Researcher: The target is a DUF192 domain-containing protein from Elusimicrobiota: MKCTLKRTGEVLAKEVEIANTYFTRLKGLMFRRGLEPGKGLLLDPCPQIHTCFMRFNIDAVFFNKDGLVLYVAEQMKPWRFGRFVRGSRYTLELPGGTLAGRVKKGDEVLLS

The starting design is a 67-residue minibinder: SREEEAEILEYLAEGGRADDEAEFVTRLAAVLAKFRGREESEEVNAEIKREAIEVAREVIRRSLEEQ

The predicted pose of the binder on its target:
Amino acid sequence: MKCTLKRTGEVLAKEVEIANTYFTRLKGLMFRRGLEPGKGLLLDPCPQIHTCFMRFNIDAVFFNKDGLVLYVAEQMKPWRFGRFVRGSRYTLELPGGTLAGRVKKGDEVLLS
Amino acid sequence: SREEEAEILEYLAEGGRADDEAEFVTRLAAVLAKFRGREESEEVNAEIKREAIEVAREVIRRSLEEQ
Repeated sequence: MKCTLKRTGEVLAKEVEIANTYFTRLKGLMFRRGLEPGKGLLLDPCPQIHTCFMRFNIDAVFFNKDGLVLYVAEQMKPWRFGRFVRGSRYTLELPGGTLAGRVKKGDEVLLS
Repeated sequence: SREEEAEILEYLAEGGRADDEAEFVTRLAAVLAKFRGREESEEVNAEIKREAIEVAREVIRRSLEEQ
């Protein structure tokens, strides 16, 4: 599964892993040494994230069931308790620096 | 501290015992639930870190005692 920015066609992640159970959503990327460029983790459902026990920074895109981006956190450091994002169905976690300002609230993303 | 955090990360990352990971995740969820609705802040982050590390210590300690 991949995620693209609809406005430009840019691929945000080529290989998206899905975390759709209580355990996998909570574990997320904990303990991992990194996340390869082009990879991402989709948390479903997920209006709020944490970076407890993380070893690297992440970029996070929060969007609703229709793909509308509601909030973006770039370079989120380990040991952070993120904000609750009202209306968010999904959170896509990417290696820190992947977004580089390309995605803003109000943009649309496509999972395919 | 830093060395202790690294040891905890390696133990849990390598799986330890399957039951340890499941217990840890369950107890971490309880810690995070205490802070649901709280605004982001350095204080909240620090409190969560302290509690999360303590949960990890307890899970590891218990696992080692069972051997």

How does it sit?

Modeller: The structures here are computed models, so every effect on binding is a prediction too. The binder lays three helices over a largely aromatic surface. Its first helix covers target Phe31 and Phe53, with Glu10 pairing with target Arg33 and Arg55. The second runs from target Phe23 past Met30 to Phe81, and the third lies along target Trp79, Arg80 and Phe81.

Researcher: Is the mutant with Tyr11Phe, Ala29Gly and Glu39Asp worse at binding than the start?

Modeller: No, it's predicted to be better, and becomes the running best. In the binder's loop, Glu39 has no stable contact, whereas the shorter Asp meets target Arg83 and hydrogen-bonds to the Phe84 backbone. Gly29 loosens its hold on target Tyr22, and position 11 makes no lasting contact either way. The loop anchor may explain the gain, but no change is isolated.

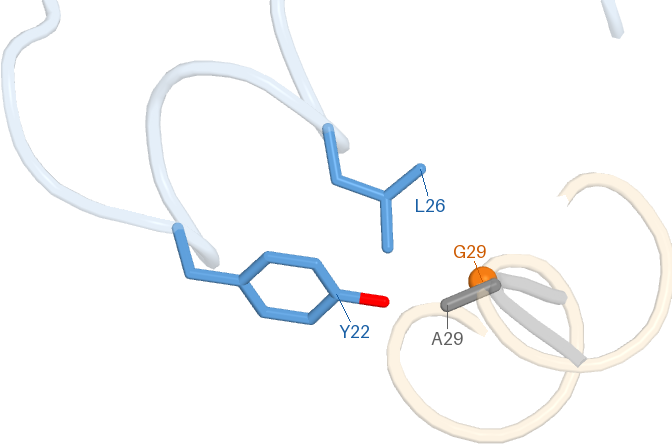
Ala29Gly near target Tyr22 and Leu26, with the old side chain gray, the new orange and target residues blue. Only one of the repeated predictions is pictured each time, with dashes for its possible hydrogen bonds; a bond that most other predictions lack is treated as absent in the text.

Researcher: Does adding Glu5Asp, Leu9Phe and Glu21Tyr improve binding?

Modeller: No, the prediction is worse. Phe9 keeps leucine's partners, target Phe31, Phe53 and Arg55, and position 5 stays marginal. Tyr21 still touches target Lys27 but cannot form glutamate's salt bridge, a plausible cost.

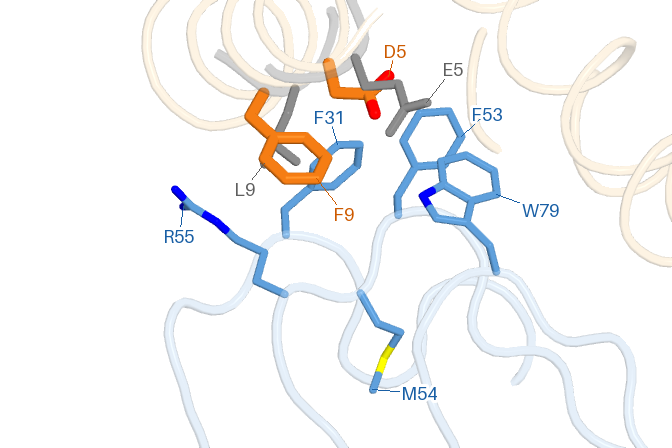
Leu9Phe and Glu5Asp beside target Phe31, Phe53, Arg55 and Trp79.

Researcher: Would Phe35Tyr, Arg38Val and Asp39Gly be a gain or a loss?

Modeller: A large predicted loss, with no reliable placement on the target. In the running best, Phe35 rests on target Phe81, the Arg38 backbone bonds to target Gln48, and Asp39 to target Phe84. Replacing neighbouring loop residues may disturb the shape those bonds need.

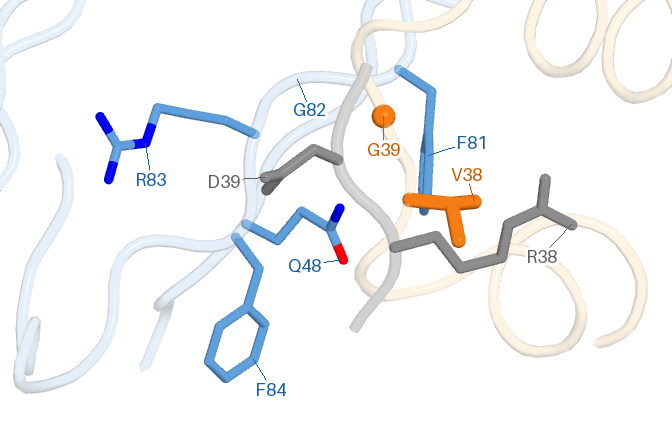
Asp39Gly and Arg38Val, overlaid on the earlier pose, near target Gln48, Arg83 and Phe84.

Researcher: Can you tell me whether Leu9Asp, Gly29Trp and Lys49Met improve or worsen binding?

Modeller: They worsen it sharply in the prediction, leaving the pose uncertain. Asp9 would put a charge against target Phe31 and Phe53, and Trp29 may crowd target Tyr22 and Leu26. Met49 replaces a lysine lying on target Trp79.

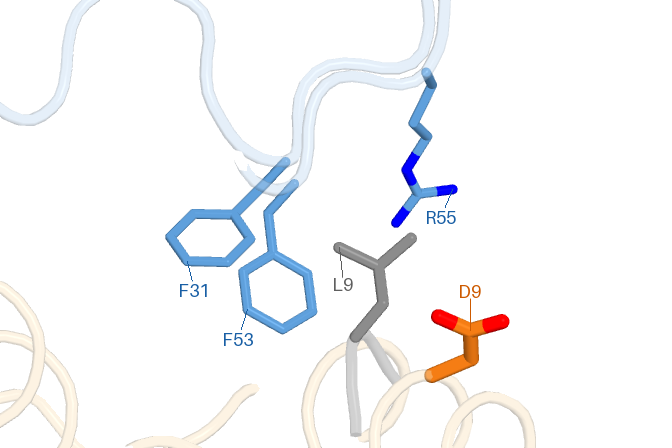
Leu9Asp, overlaid on the earlier pose, with target Phe31, Phe53 and Arg55.

Researcher: Give a verdict on Leu9Gly, Val44Ile and Ala56Glu: tighter, looser or the same?

Modeller: Looser, as modelled. Gly9 only grazes target Phe31, giving up leucine's hydrophobic cover, and the binder's Glu14 loses its salt bridge to target Arg33. Ile44 stays on target Phe81 and Glu56 reaches target Phe53, apparently without compensating.

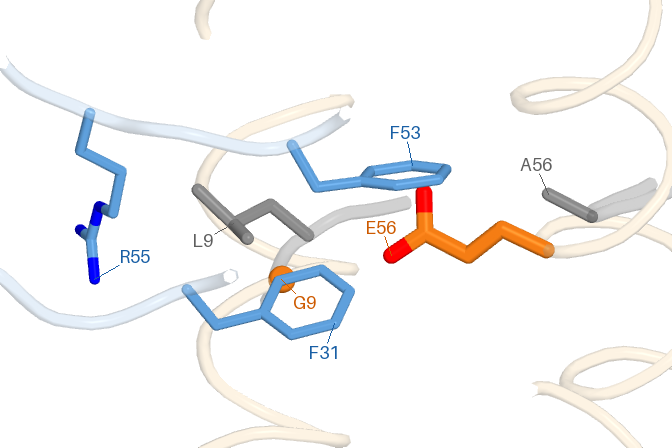
Leu9Gly and Ala56Glu near target Phe31, Phe53 and Arg55.

Researcher: Is the Glu5Arg, Arg36Ala and Ile48Phe mutant worse than the running best?

Modeller: Yes, it's predicted to be far worse. Phe48 extends beyond target Phe81 to His50 and Cys52, Arg5 settles on target Trp79, and Ala36 gives up a faint touch on target Phe81. The binder's Leu28 loses target Cys52, so the new ring may be displacing existing packing.

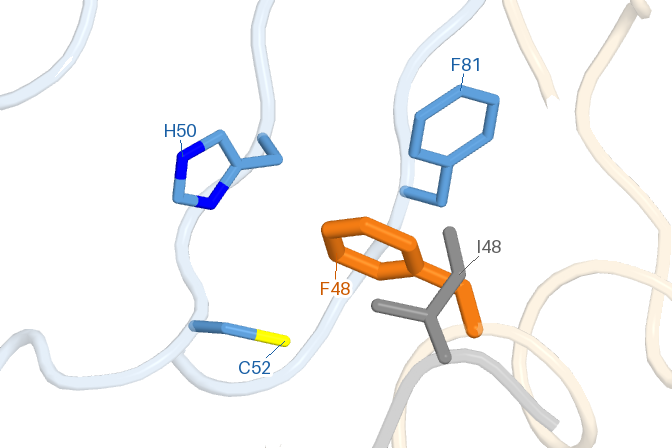
Ile48Phe among target His50, Cys52 and Phe81.

Researcher: Do Ala13Ile, Arg38Ala and Asn45Arg improve binding?

Modeller: No, predicted binding is much worse, with no trustworthy pose. Asn45 normally lies against target Arg80 and hydrogen-bonds to the Phe81 backbone, so arginine could break that bond and add repulsion. Ile13 adds bulk by target Phe31, and Ala38 alters the loop at target Gln48.

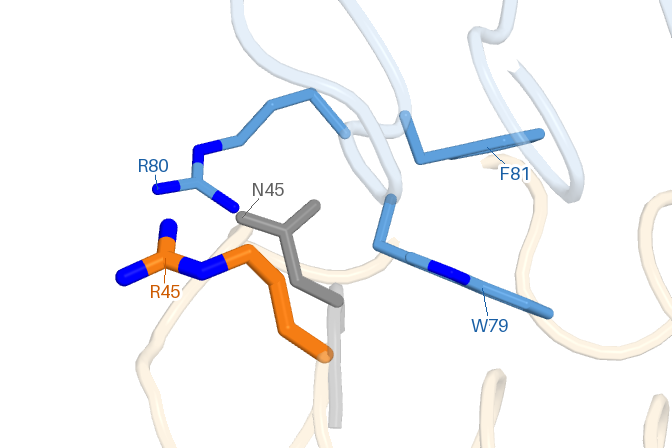
Asn45Arg beside target Trp79, Arg80 and Phe81.

Researcher: Would Phe24Met, Phe35Met and Arg38His be a gain or a loss?

Modeller: A heavy loss in the model, which cannot settle on a pose. The ring at 24 touches target Met30, Phe31 and Phe53, and the ring at 35 touches target Phe81. Both become flexible chains while the loop by target Gln48 also changes, so the cause is unresolved.

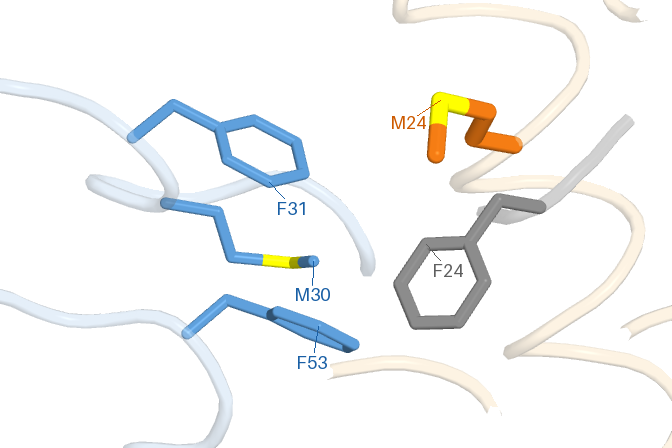
Phe24Met with target Met30, Phe31 and Phe53.

Researcher: Do Leu9Val, Thr26Ile and Leu32Ala improve or worsen binding?

Modeller: They worsen the prediction greatly, and the placement is unreliable. Shortening both leucines probably leaves gaps, at target Phe31 and Phe53 for position 9, and at target His50 and Phe81 for 32. Thr26 only skims target Phe23 to begin with.

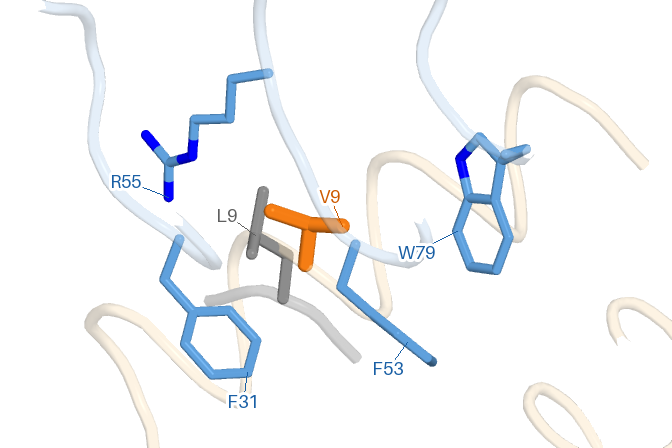
Leu9Val near target Phe31, Phe53, Arg55 and Trp79.

Researcher: Your verdict on Leu28Glu, Arg36Tyr and Lys49Arg?

Modeller: Much looser by prediction, without a dependable pose. Leu28 sits on target Met30 and Cys52, where burying a carboxylate should be costly. Arg36 is only lightly engaged, and Arg49 keeps the charge by target Trp79 but alters its shape.

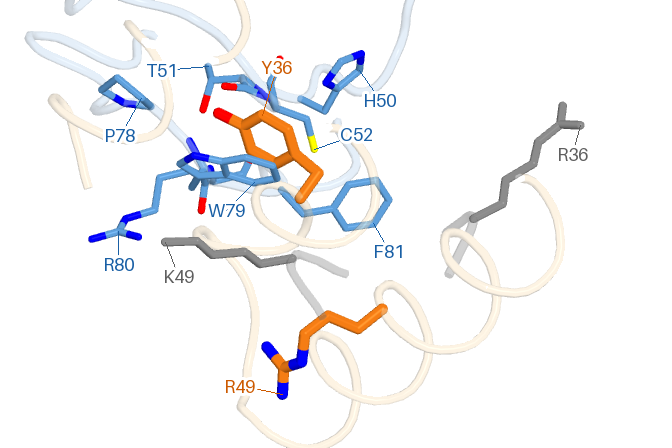
Arg36Tyr and Lys49Arg, overlaid on the earlier pose, near target His50, Trp79 and Phe81.

Researcher: Is the Gly29Phe, Phe35Ile and Glu40Phe mutant worse than the running best?

Modeller: Yes, computed to be far worse, with its position in doubt. Ile35 removes a ring from target Phe81, while new rings must fit beside target Tyr22 and Leu26 at position 29, and against target Phe81 and Gly82 at 40. There may be too little room.

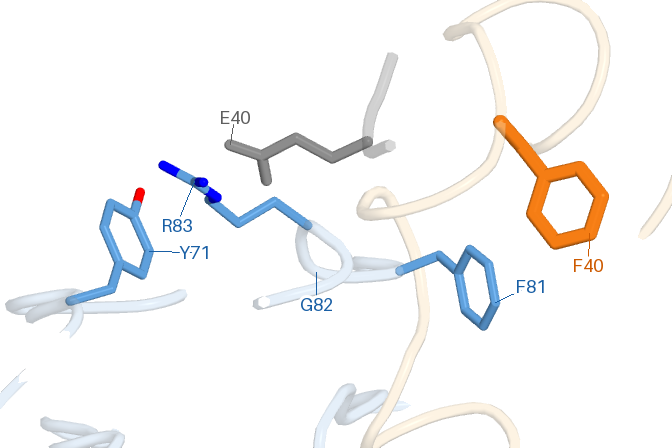
Glu40Phe, overlaid on the earlier pose, with target Tyr71, Phe81, Gly82 and Arg83.

Researcher: Do Ala22Phe, Asp39Ser and Lys49Arg improve binding?

Modeller: No, they're expected to make it much worse, and no convincing pose emerges. Ser39 removes the negative charge beside target Arg83, and Phe22 may crowd target Phe23 where alanine fits. The effect of Arg49 at target Trp79 can't be separated from these.

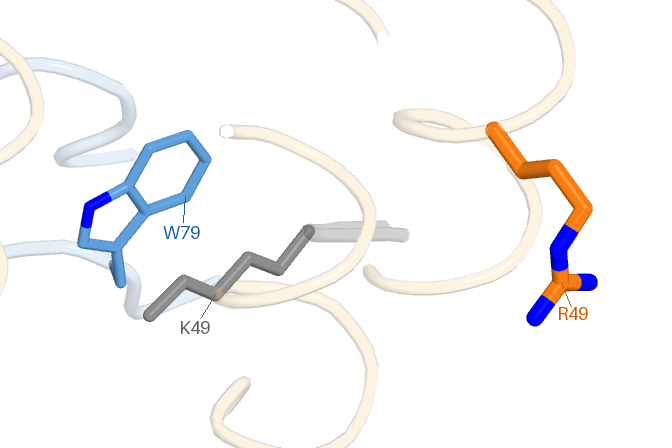
Lys49Arg, overlaid on the earlier pose, beside target Trp79.

Researcher: Are Ile8Leu, Leu28Asn and Ile48Tyr a gain or a loss?

Modeller: A large predicted loss, with no firm placement. Asn28 offers a polar amide to target Met30 and Cys52 in place of leucine's hydrocarbon, and Tyr48 may be too bulky by target Phe81. The swap at position 8, on target Phe53, is chemically mild.

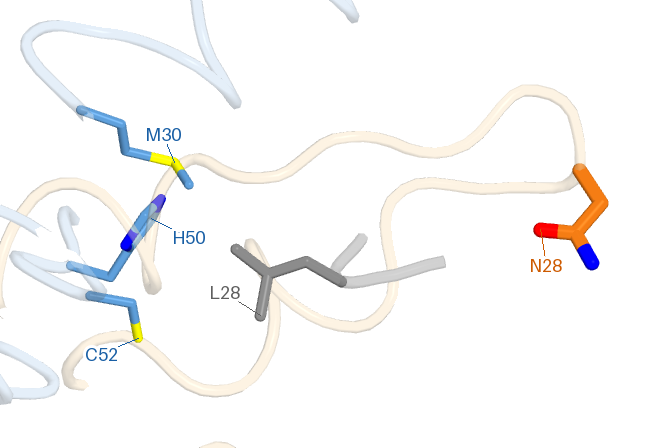
Leu28Asn, overlaid on the earlier pose, near target Met30, His50 and Cys52.

Researcher: Can you tell me whether Glu5Lys, Leu28Phe and Lys49Gln help or hurt?

Modeller: They hurt predicted binding. Phe28 adds target His50 and Phe53 to leucine's partners, Lys5 reaches target Trp79, and Gln49 hydrogen-bonds to that tryptophan's backbone. The binder's Ala52 shifts from target Trp79 to Phe53. These contacts don't explain the decline.

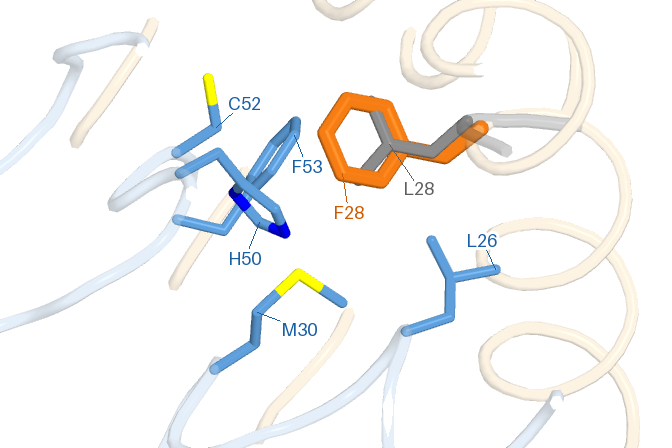
Leu28Phe among target Leu26, Met30, His50, Cys52 and Phe53.

Researcher: Tighter, looser or the same with Glu40Asp, Lys49Leu and Ile53Lys?

Modeller: Far looser in the model, and the pose is uncertain. Asp40 has less reach toward target Phe81 and Gly82. Leu49 removes a long, charged side chain from target Trp79, and Lys53 puts one where isoleucine just brushes it. Any of these could contribute.

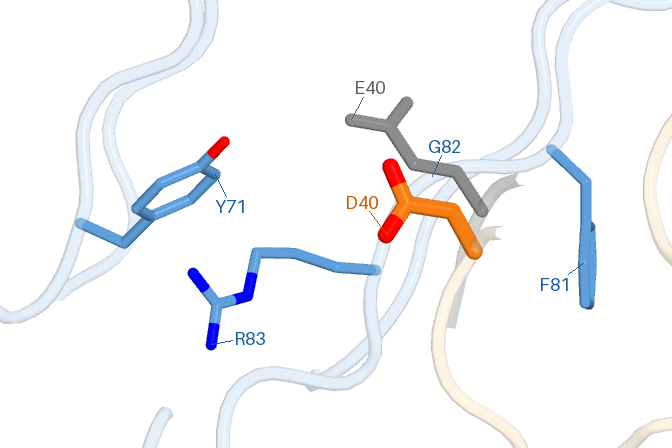
Glu40Asp near target Tyr71, Phe81, Gly82 and Arg83.

Researcher: Is the Leu9Tyr, Val25Gly and Glu40Gln mutant worse than the running best?

Modeller: Yes, it's predicted to be worse. Tyr9 gains a hydrogen bond to the target's Met54 backbone but leaves Phe31, and Gln40 loses target Gly82. Gly25 gives up valine's close fit against target Phe23, Leu26 and Lys27, probably weakening the second helix's grip.

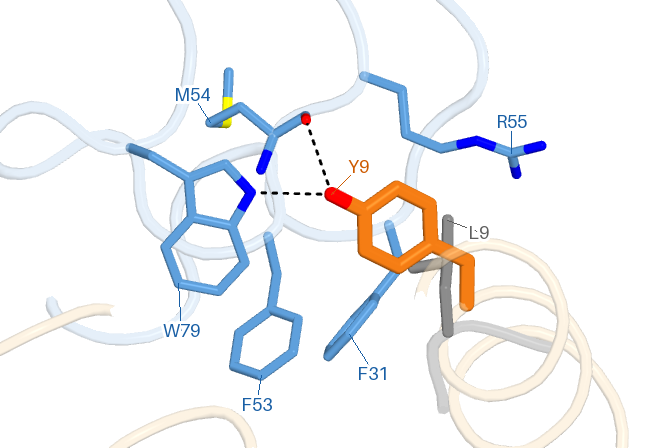
Leu9Tyr with target Phe31, Phe53, Met54 and Arg55.

Researcher: Do Ala22Ser, Phe24Asn and Phe35Tyr improve binding?

Modeller: Yes, greatly in the prediction, and this becomes the running best. Ser22 stays on target Phe23 and Tyr35 on target Phe81, so that tyrosine is tolerated despite its earlier showing. Asn24 keeps only target Phe53, but the binder's Val25 now reaches target Met30, and Glu10 forms salt bridges with target Arg33 and Arg55. Removing the ring may let the helices reseat, though no single change can take the credit.

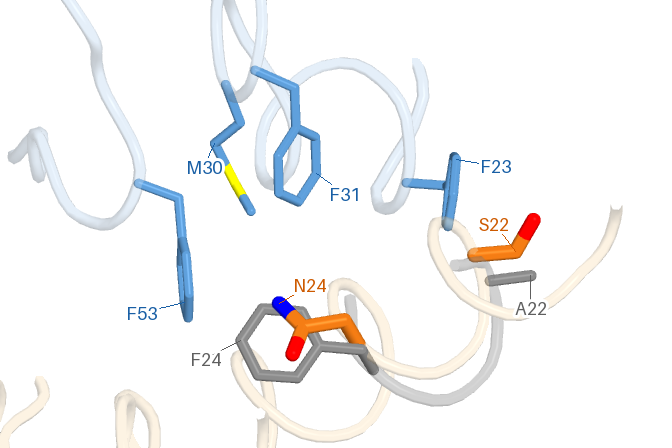
Phe24Asn and Ala22Ser beside target Phe23, Met30, Phe31 and Phe53.

Researcher: On that design, would Leu12Phe, Leu28Phe and Ala52Ser be a gain or a loss?

Modeller: A large computed loss. Phe12 moves from target Phe31 to Phe53, Phe28 spreads to target Leu26 and His50, and Ser52 adds target Trp79. Meanwhile the binder's Val25 loses target Met30, Asn24 loses target Phe53 and Leu9 loses target Arg55, suggesting that the rings disturb the fit.

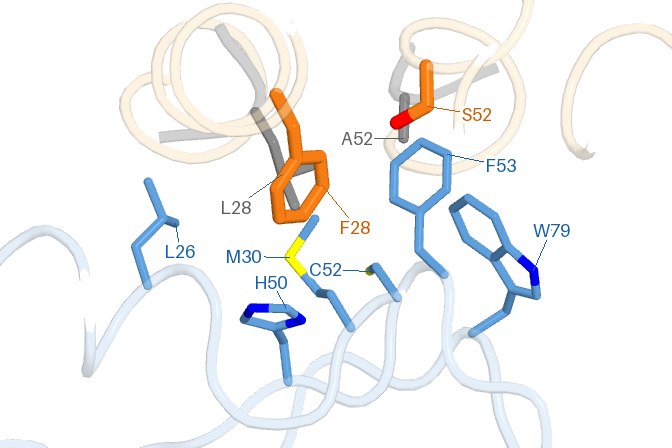
Leu28Phe and Ala52Ser near target Met30, His50, Phe53 and Trp79.

Researcher: Do Leu12Phe, Ala13Asp and Asn45Lys improve or worsen binding?

Modeller: They worsen predicted binding severely, leaving no credible pose. Phe12 and Asp13 bring bulk and charge beside target Phe31. Lys45 would face target Arg80 with a like charge, probably sacrificing asparagine's bond to the Phe81 backbone.

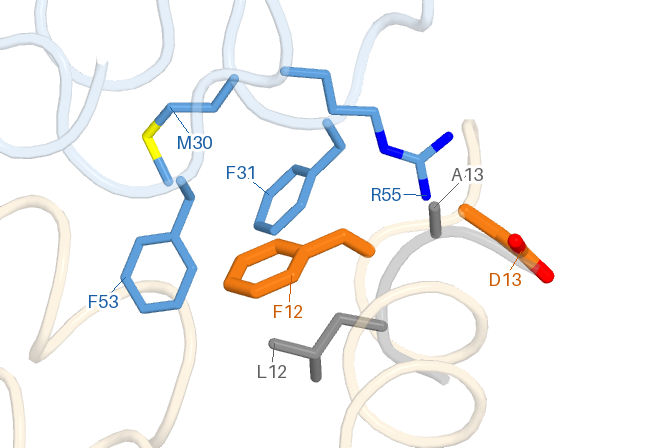
Leu12Phe and Ala13Asp, overlaid on the earlier pose, near target Met30, Phe31, Phe53 and Arg55.

Researcher: Which design is best overall?

Modeller: The one carrying Tyr11Phe, Ala29Gly and Glu39Asp plus Ala22Ser, Phe24Asn and Phe35Tyr. It is predicted to bind far better than the start, with a confidently modelled interface. Its sequence is: SREEEAEILEFLAEGGRADDESENVTRLGAVLAKYRGRDESEEVNAEIKREAIEVAREVIRRSLEEQ

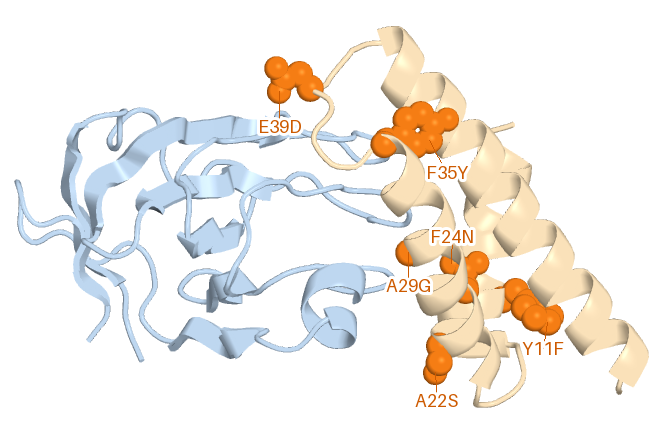
The final complex, with the target pale blue, the binder pale orange and side chains that differ from the start as orange spheres.

Researcher: What does this target want from a binder?

Modeller: The changes come in groups, so lessons about single positions are inferences. The predictions favor medium-sized aliphatic side chains at the centre: Leu9 and Leu12 on target Phe31, Val25 on target Phe23 and Met30, Leu28 on target Met30, Cys52 and Phe53, and Leu32 and Ile48 on target Phe81. They also favor an aromatic ring at 35, Lys49 along target Trp79, small residues at 22 and 29, and Asn24 together with Ser22 and Tyr35.

Around that centre, they favor acidic residues facing the target's positive charges: binder Glu10 and Glu14 at Arg33, Glu21 at Lys27, and Glu42 at Arg80. Asp39 and Asn45 supply hydrogen bonds to the target's backbone, and the loop around Arg38 is best left intact.

They argue against shrinking the central leucines or Val25, polar residues at 28, positive charge at 45, and aromatic rings at 12, 28, 29 or 48, even where a ring touches more of the target.